User: The target is the cell wall protein PhiA from Trichoderma: MKFQIISAVSLLLSSVTAAPPPALRTFDVMALHSASPIHFAQMSAARSGLFLNLPQQNATCKGESSGHATFYIANEELVLYSCEGEKQKVFVDRSGMGQGIVGYITGSQSLPRYGESKGWRVDKDKNLFFKDAGLIACPHSIDGSWRIWLGLGFTAPGGNKDCLGMSARTLDNKTPISCHYT

The starting nanobody, numbered sequentially along its chain, is: QVQLVESGGGLVQAGGSLRLSCAASGADFSDFLMTWFRQAPGKEREFVAAVRLSVGTTTYLPSVKGRFTISRDNAKNTVYLQMSSLKPEDTAVYYCGGPFVDEYGTPLGKEYWGQGTQVTVSS

Folding the sequences together gives this model.
Amino acid sequence: MKFQIISAVSLLLSSVTAAPPPALRTFDVMALHSASPIHFAQMSAARSGLFLNLPQQNATCKGESSGHATFYIANEELVLYSCEGEKQKVFVDRSGMGQGIVGYITGSQSLPRYGESKGWRVDKDKNLFFKDAGLIACPHSIDGSWRIWLGLGFTAPGGNKDCLGMSARTLDNKTPISCHYT
Amino acid sequence: QVQLVESGGGLVQAGGSLRLSCAASGADFSDFLMTWFRQAPGKEREFVAAVRLSVGTTTYLPSVKGRFTISRDNAKNTVYLQMSSLKPEDTAVYYCGGPFVDEYGTPLGKEYWGQGTQVTVSS
């Protein structure tokens, strides 16, 4: 099942458009950091956070879960793929209070006071960024996983030591599974 | 009710030192990310340093690293900012504050702030 909002009715309701809306690209994210425990780890989502090497991703899915999260970008916002249910939108908090925390909100939840949801992009090498910042992973999180943070130069974001930089390589997923992450 | 009270600000010559204090009361602060911010006139509030009170891990703004030291006294619910080698550009109102955090350092909603203490560094 693919998430698409395109229909003949939607195209006819657009003001003045000669072309259909572009198809949304859905992708998984793989961490690249050679000679580290996170190399080739695929990103998962749980408890309003993004993780690498999380043993169990308590998601409710239409089908057998892969254990990994699938995303798309629309209007510079990174969204967890789901065909049904409330939208789950990724945010960052680049303030000194948030120190680069990456999380997601569900449905009508408000962003944190300094949260930002617009600025996500994929570069020519298929790597995921928020504006000019890459991602880092911090160890010793839930069940021994690594939590994703935005790399802003904080030495111990959230008090977490030994974080590693990474390339966040996006991998096309043409058969995404619809999930709701909890 | 959570209260945060800054003290220790004042006038100091460039190259001098000051020690700021932040006294916290009205809650259990073991899960608090105690943060110092500063705001100069006409500028946005800028992060300076933080300490996670449960574990003592510290983080600093790069331009103050090596000059400022954040420390805690959990028995007194007090956090200190030792400022040395002060420069005129360090002139600002200094605020302590922060959010509560979970065991993984994730901010939990509401932020708390003190009223601030003025630091003025003359050349």
């Amino acid at each position: 099942m693919k998430f698409q909002i395109i229909s003949a009715v939607s195209l006819l309701l657009s003001s003045v458009t000669a072309a259909p809306p572009p198809a949304l690209r859905t992708f998984d994210v793989m961490a690249l950091h050679s000679a580290s425990p996170i190399h080739f780890a695929q990103m998962s989502a749980a408890r309003s956070g993004l993780f690498l090497n999380l043993p169990q991703q308590n998601a409710t899915c239409k089908g057998e879960s892969s254990g990994h999260a699938t995303f798309y970008i629309a209007n510079e916002e990174l969204v967890l793929y789901s065909c049904e249910g409330e939208k789950q939108k990724v945010f960052v908090d680049r303030s000194g209070m948030g120190q680069g925390i990456v999380g997601y909100i569900t449905g009508s939840q408000s962003l944190p006071r300094y949260g930002e949801s617009k600025g996500w992009r994929v570069d020519k090498d298929k790597n995921l960024f928020f504006k000019d910042a890459g991602l880092i992973a911090c160890p010793h999180s839930i069940d021994g996983s690594w939590r994703i943070w935005l790399g802003l130069g904080f030495t111990a974001p959230g008090g977490n030591k030994d974080c590693l930089g990474m390339s966040a390589r996006t991998l096309d997923n043409k058969t995404p599974i619809s999930c709701h992450y909890t | 009710q959570v209260q945060l009270v800054e003290s220790g600000g004042g006038l100091v010559q460039a190259g001098g030192s000051l020690r700021l204090s932040c006294a916290a009361s009205g809650a259990d602060f073991s899960d608090f990310l105690m943060t110092w911010f500063r705001q100069a006139p006409g500028k946005e509030r800028e992060f300076v340093a933080a300490v996670r009170l449960s574990v003592g891990t510290t983080t600093y703004l790069p331009s103050v690293k090596g000059r400022f030291t954040i420390s805690r006294d959990n028995a007194k619910n007090t956090v200190y900012l030792q400022m040395s080698s002060l420069k005129p550009e360090d002139t600002a109102v200094y605020y302590c504050g922060g959010p509560f955090v979970d065991e993984y350092g994730t901010p939990l909603g509401k932020e708390y702030w003190g009223q601030g203490t003025q630091v003025t560094v003359s050349s």

Model: All structures and binding outcomes here are computed predictions, not measurements.

User: The first round changes T to V at position 57 in CDR2, where the threonine rests against the target's G159 and K161. Is this variant predicted to bind worse?

Model: No, better, and it becomes the running best. V57 touches the same two residues. Valine has threonine's shape with a methyl replacing the hydroxyl, which probably suits a contact based on packing.

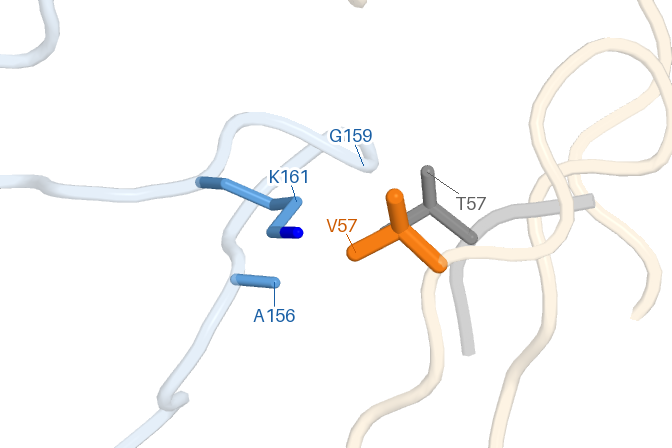
T to V at position 57 near the target's A156, G159 and K161, with the old side chain gray, the new one orange and target residues blue. In every panel, a dashed line is a polar contact in that particular model; a bond that most other predictions lack is treated as absent in the text.

User: How does E to T at position 111 look? This CDR3 glutamate lies against the target's M97, R113 and Y114.

Model: Poor: predicted binding deteriorates sharply, and no reliable pose emerges. Threonine is shorter and uncharged, so it likely loses both the reach and the attraction to the target's positive R113.

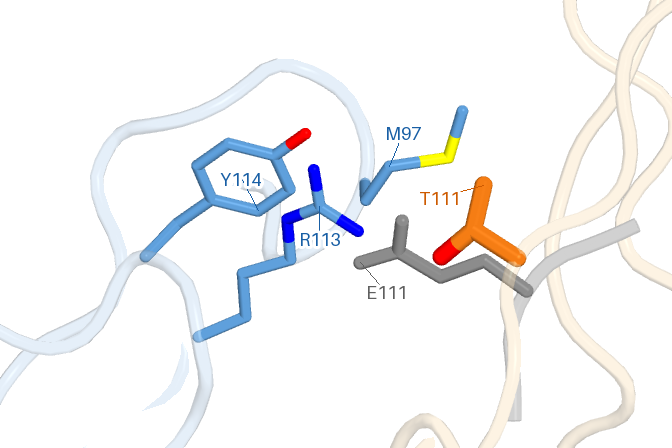
E to T at position 111, with the target's M97, R113 and Y114.

User: The binder's R52, in CDR2, hydrogen-bonds to the backbone of target G158 and packs against G159. Is R to T at position 52 worth pursuing?

Model: No, it is predicted to bind far worse, with no dependable placement on the target. Threonine is probably too short to reach that glycine-rich loop.

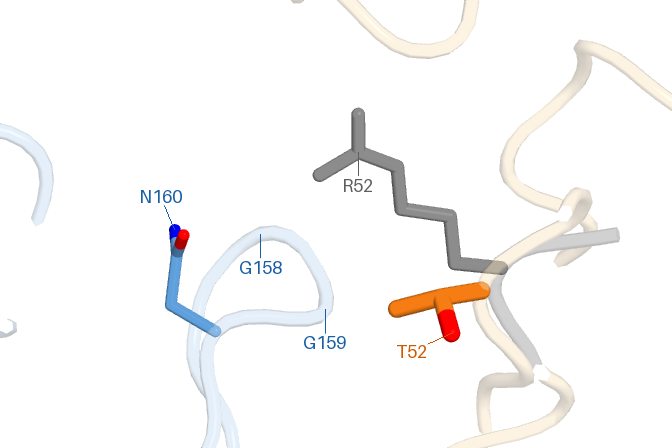
R to T at position 52, overlaid on the earlier pose beside target G158, G159 and N160.

User: Explain briefly what R to Y at position 52 does, replacing that same contact with target G158 and G159.

Model: It severely erodes predicted binding and leaves the pose uncertain. Tyrosine is large and can donate a hydrogen bond, but its rigid ring presumably cannot mimic arginine's flexible, charged side chain.

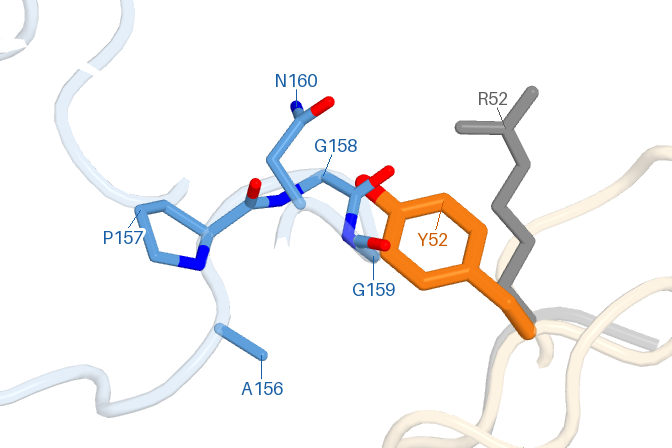
R to Y at position 52, overlaid on the earlier pose along target residues A156 to N160.

User: This round makes three CDR3 changes: G to W at position 98, P to W at position 99 and Y to V at position 104. The binder's G98 grazes target M97, and P99 packs against it. Y104 lies on target S141 and I142, its backbone hydrogen-bonding to N160. Do these improve binding?

Model: No, predicted binding is much worse, with no credible complex. Two tryptophans could crowd M97, and valine offers less surface than tyrosine, but the effects cannot be separated.

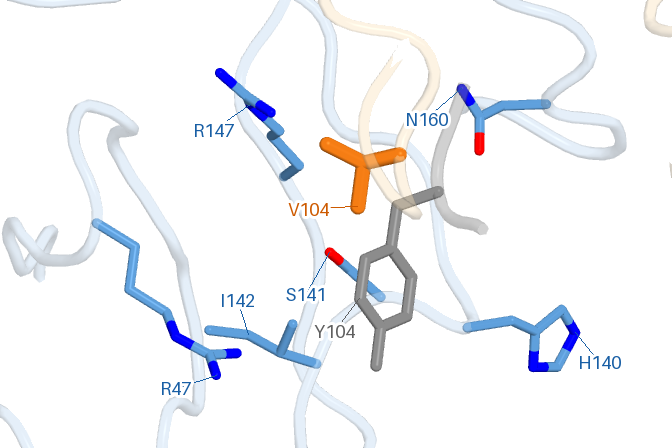
Y to V at position 104, with target residues including S141, I142, R147 and N160.

User: Will L to S at position 33 bind worse? This CDR1 leucine packs against the target's G158.

Model: Yes, far worse by prediction, and the binding arrangement is unresolved. Small, polar serine probably leaves a gap where leucine fits against the loop.

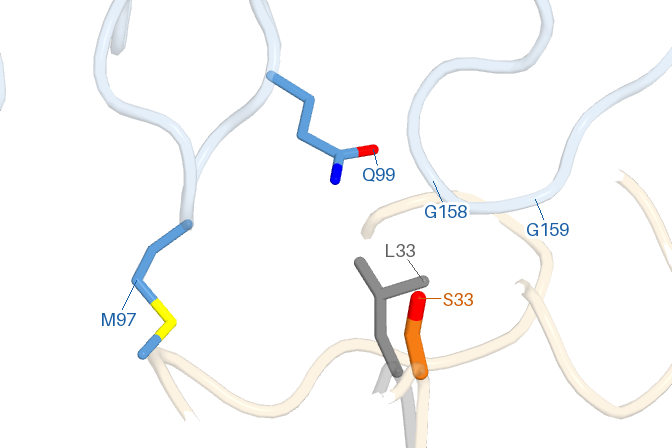
L to S at position 33, overlaid on the earlier pose near target M97, Q99, G158 and G159.

User: How does T to V at position 59 look? This CDR2 threonine hydrogen-bonds to the backbone of target A156.

Model: Poor: expected binding falls steeply, with no trustworthy pose. The same swap is favored at position 57, but here the hydroxyl has a partner, and losing that bond is the likely cost.

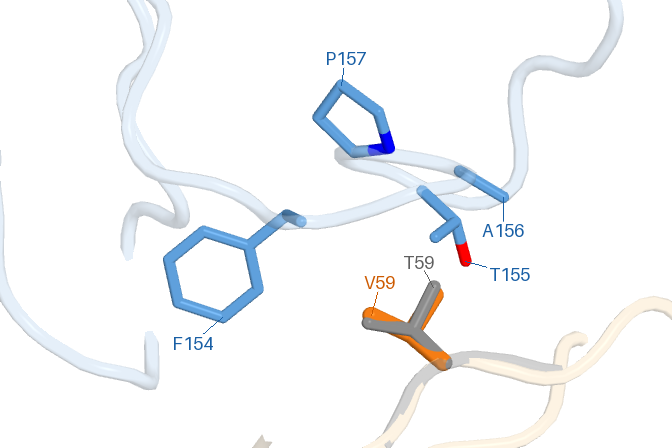
T to V at position 59, overlaid on the earlier pose beside target residues F154 to P157.

User: In CDR3, T106 packs on the target's I101 and hydrogen-bonds to its R147. Is T to V at position 106 worth pursuing?

Model: Yes, it is predicted to bind better and joins V57 in the running best. V106 gives up the hydrogen bond but packs against both I101 and R147. Nonpolar contact with these strand residues seems to be worth more than the bond.

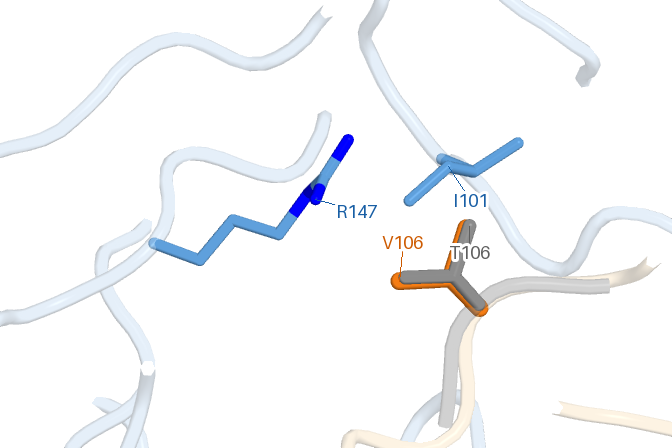
T to V at position 106, with the target's I101 and R147.

User: Next door, the binder's P107 sits against target G98 and I101. What does P to V at position 107 do?

Model: It greatly weakens predicted binding, and the complex has no convincing pose. Valine is also nonpolar, so what is missing may be proline's ring and its restraint on the shape of CDR3.

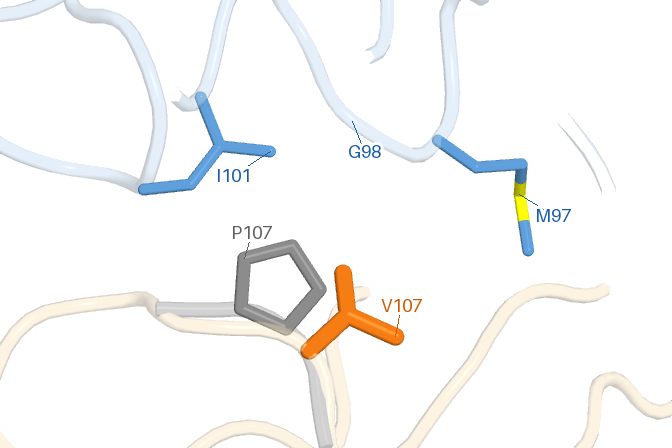
P to V at position 107, with the target's M97, G98 and I101.

User: Does R to L at position 52 improve binding? The arginine still contacts target G159 and the backbone of G158.

Model: No, the prediction is far worse, again without a settled pose. Threonine, tyrosine and leucine all fare badly, suggesting that this spot needs arginine's combination of length, charge and hydrogen-bond donors.

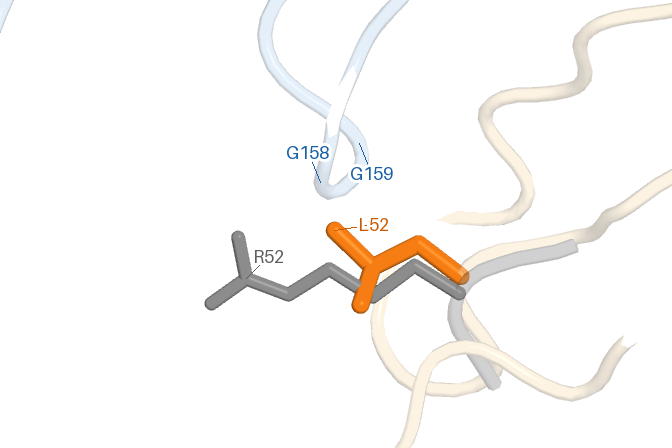
R to L at position 52, overlaid on the earlier pose beside target G158 and G159.

User: This round combines D to T at position 28 in CDR1 with V to T at position 55 and T to F at position 58 in CDR2. The first two residues have no steady target contact, and T58 only brushes target T155 and A156. Will it bind worse?

Model: No, it is predicted to bind better, and all three changes enter the running best. T28 and T55 still make no lasting contact, and F58 skims the same pair, so the contacts do not explain the gain.

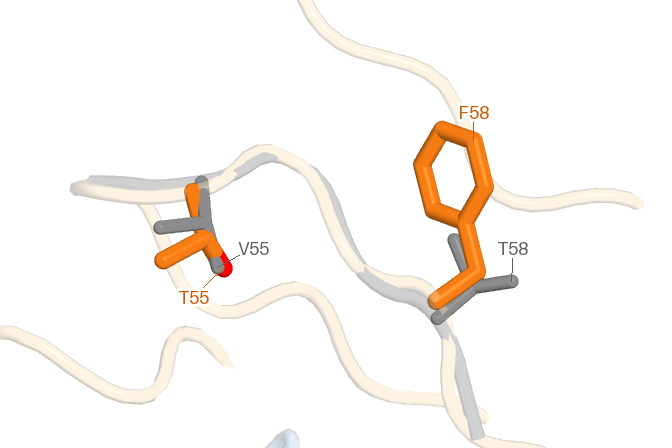
T to F at position 58 and V to T at position 55, with no target residue close enough to be drawn.

User: How does L to Y at position 33 look, given the leucine's packing on target G158?

Model: Poor, with a large drop in predicted binding. Y33 touches target Q99 and G158 and hydrogen-bonds to Q99 and the G159 backbone, while the binder's T59 gains bonds to target T155. However, the binder's R52 loses its packing on G159, T59 its packing on F154, and Y60 its backbone-to-backbone bond with T155. The larger ring probably shifts the fit. Together with the serine result, this suggests leucine's size matters.

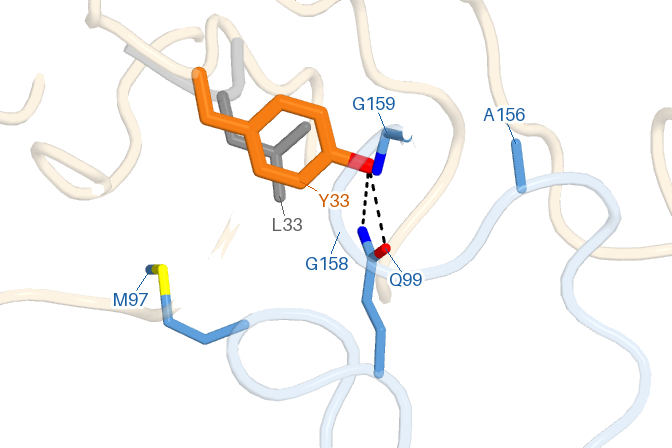
L to Y at position 33, with target residues including Q99, G158 and G159.

User: Is Y to M at position 104 worth pursuing? The tyrosine packs on target S141 and I142, with a backbone hydrogen bond to N160.

Model: Not for binding, which is predicted to be about unchanged, so Y104 stays. M104 keeps the backbone bond and packs on target F51, I142 and R147. Elsewhere, the binder's P62 loses contact with target G153, and P107 with I101. The gains and losses may cancel.

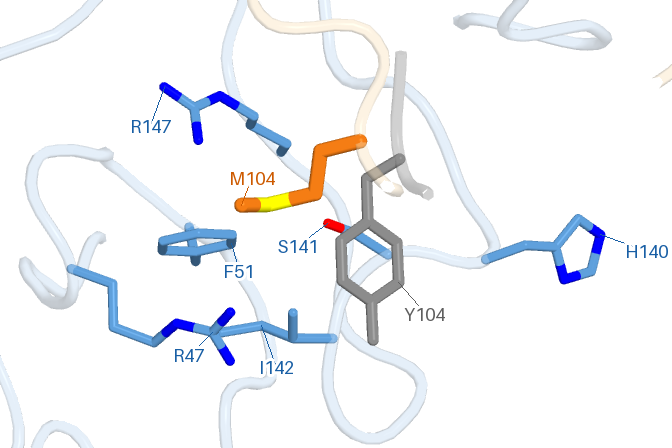
Y to M at position 104, with target residues including F51, S141, I142 and R147.

User: What does G to T at position 98 do? This binder glycine makes only glancing contact with target M97.

Model: It cuts predicted binding sharply. T98 hardly touches M97 either, but the binder's T59 loses its packing on target A156, and Y60 its hydrogen bonds to T155. A side chain here may distort the base of CDR3 and shift the nanobody.

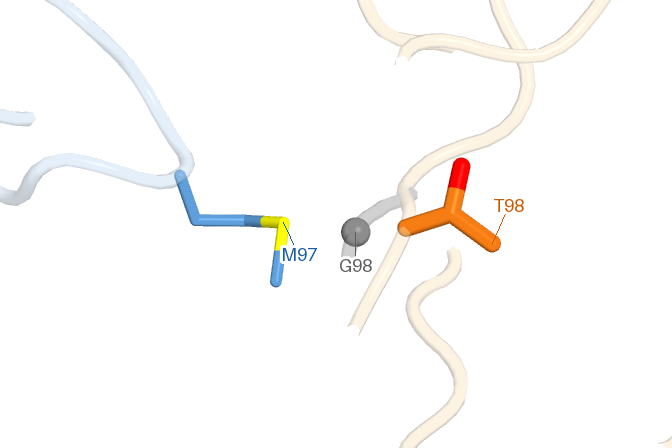
G to T at position 98 of the binder, with the target's M97.

User: Does reverting F to T at position 58 improve binding? The phenylalanine just grazes target T155 and A156.

Model: No, the prediction is roughly neutral, and F58 stays. T58 grazes the same residues, and the binder's E111 loses a hydrogen bond to target Y114. The earlier three-change gain therefore probably comes from position 28, position 55 or both.

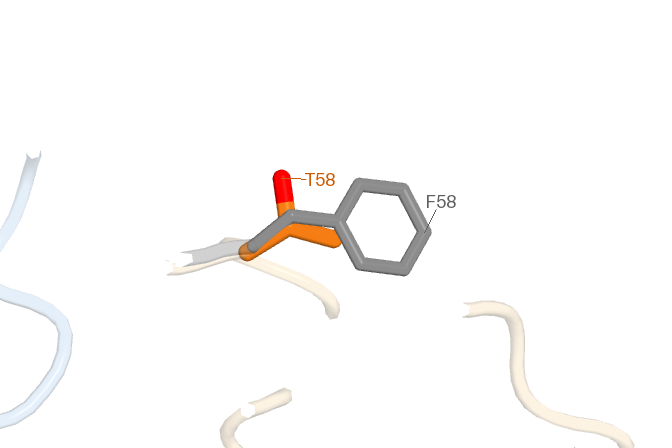
F to T at position 58, with no target residue near enough to be drawn.

User: Will G to N at position 98 bind worse, given the binder glycine's light touch on target M97?

Model: Yes, it is expected to bind far worse, and no clear pose is found. Like the threonine result, this suggests a need for glycine's small size or backbone freedom.

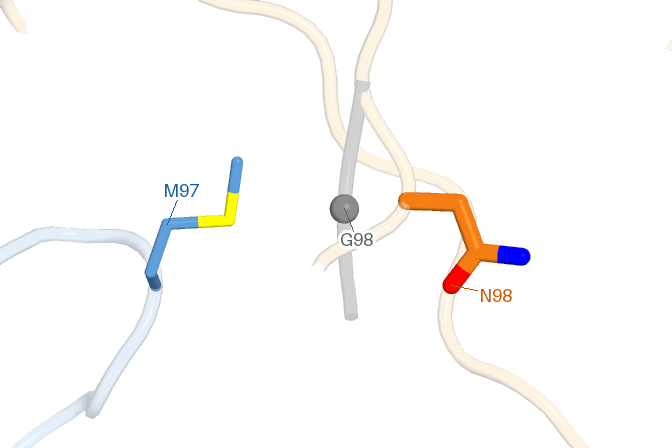
G to N at position 98 of the binder, overlaid on the earlier pose beside target M97.

User: Which design is best overall, and what does this target want?

Model: The best carries T28, T55, V57, F58 and V106. It is predicted to bind far better than the start, with a confidently modelled interface. Its sequence is: QVQLVESGGGLVQAGGSLRLSCAASGATFSDFLMTWFRQAPGKEREFVAAVRLSTGVFTYLPSVKGRFTISRDNAKNTVYLQMSSLKPEDTAVYYCGGPFVDEYGVPLGKEYWGQGTQVTVSS

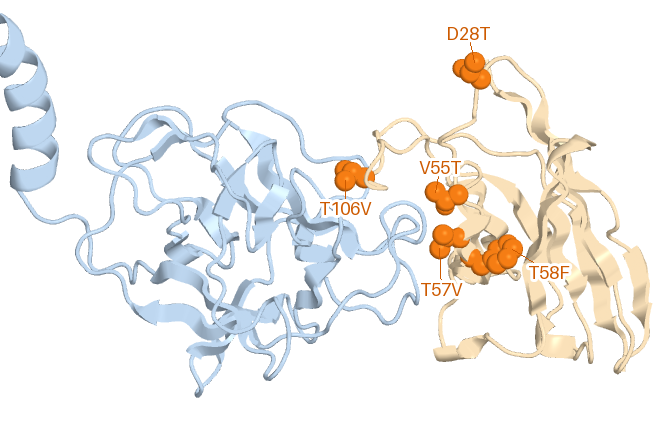
The final complex, with the target pale blue, the binder pale orange and side chains that differ from the start as orange spheres.

The predictions favor a binder that holds two main regions. Along the target loop from G153 to K161, they favor leucine at binder position 33, arginine at 52, valine at 57 and threonine's hydroxyl at 59, supported by framework residues F47, Y60, L61 and P62.

Around target M97 and I101, they favor nonpolar packing from the binder's F37, P99, V106, P107 and W113, with E111 forming a salt bridge to target R113. Position 104 accepts tyrosine or methionine against target I142, and position 58 accepts phenylalanine or threonine.

The predictions argue against adding a side chain at binder position 98, resizing L33, or replacing R52, T59, P107 or E111. Trading a hydroxyl for a methyl is favored at positions 57 and 106, but not at 59, where it bonds to the target's backbone.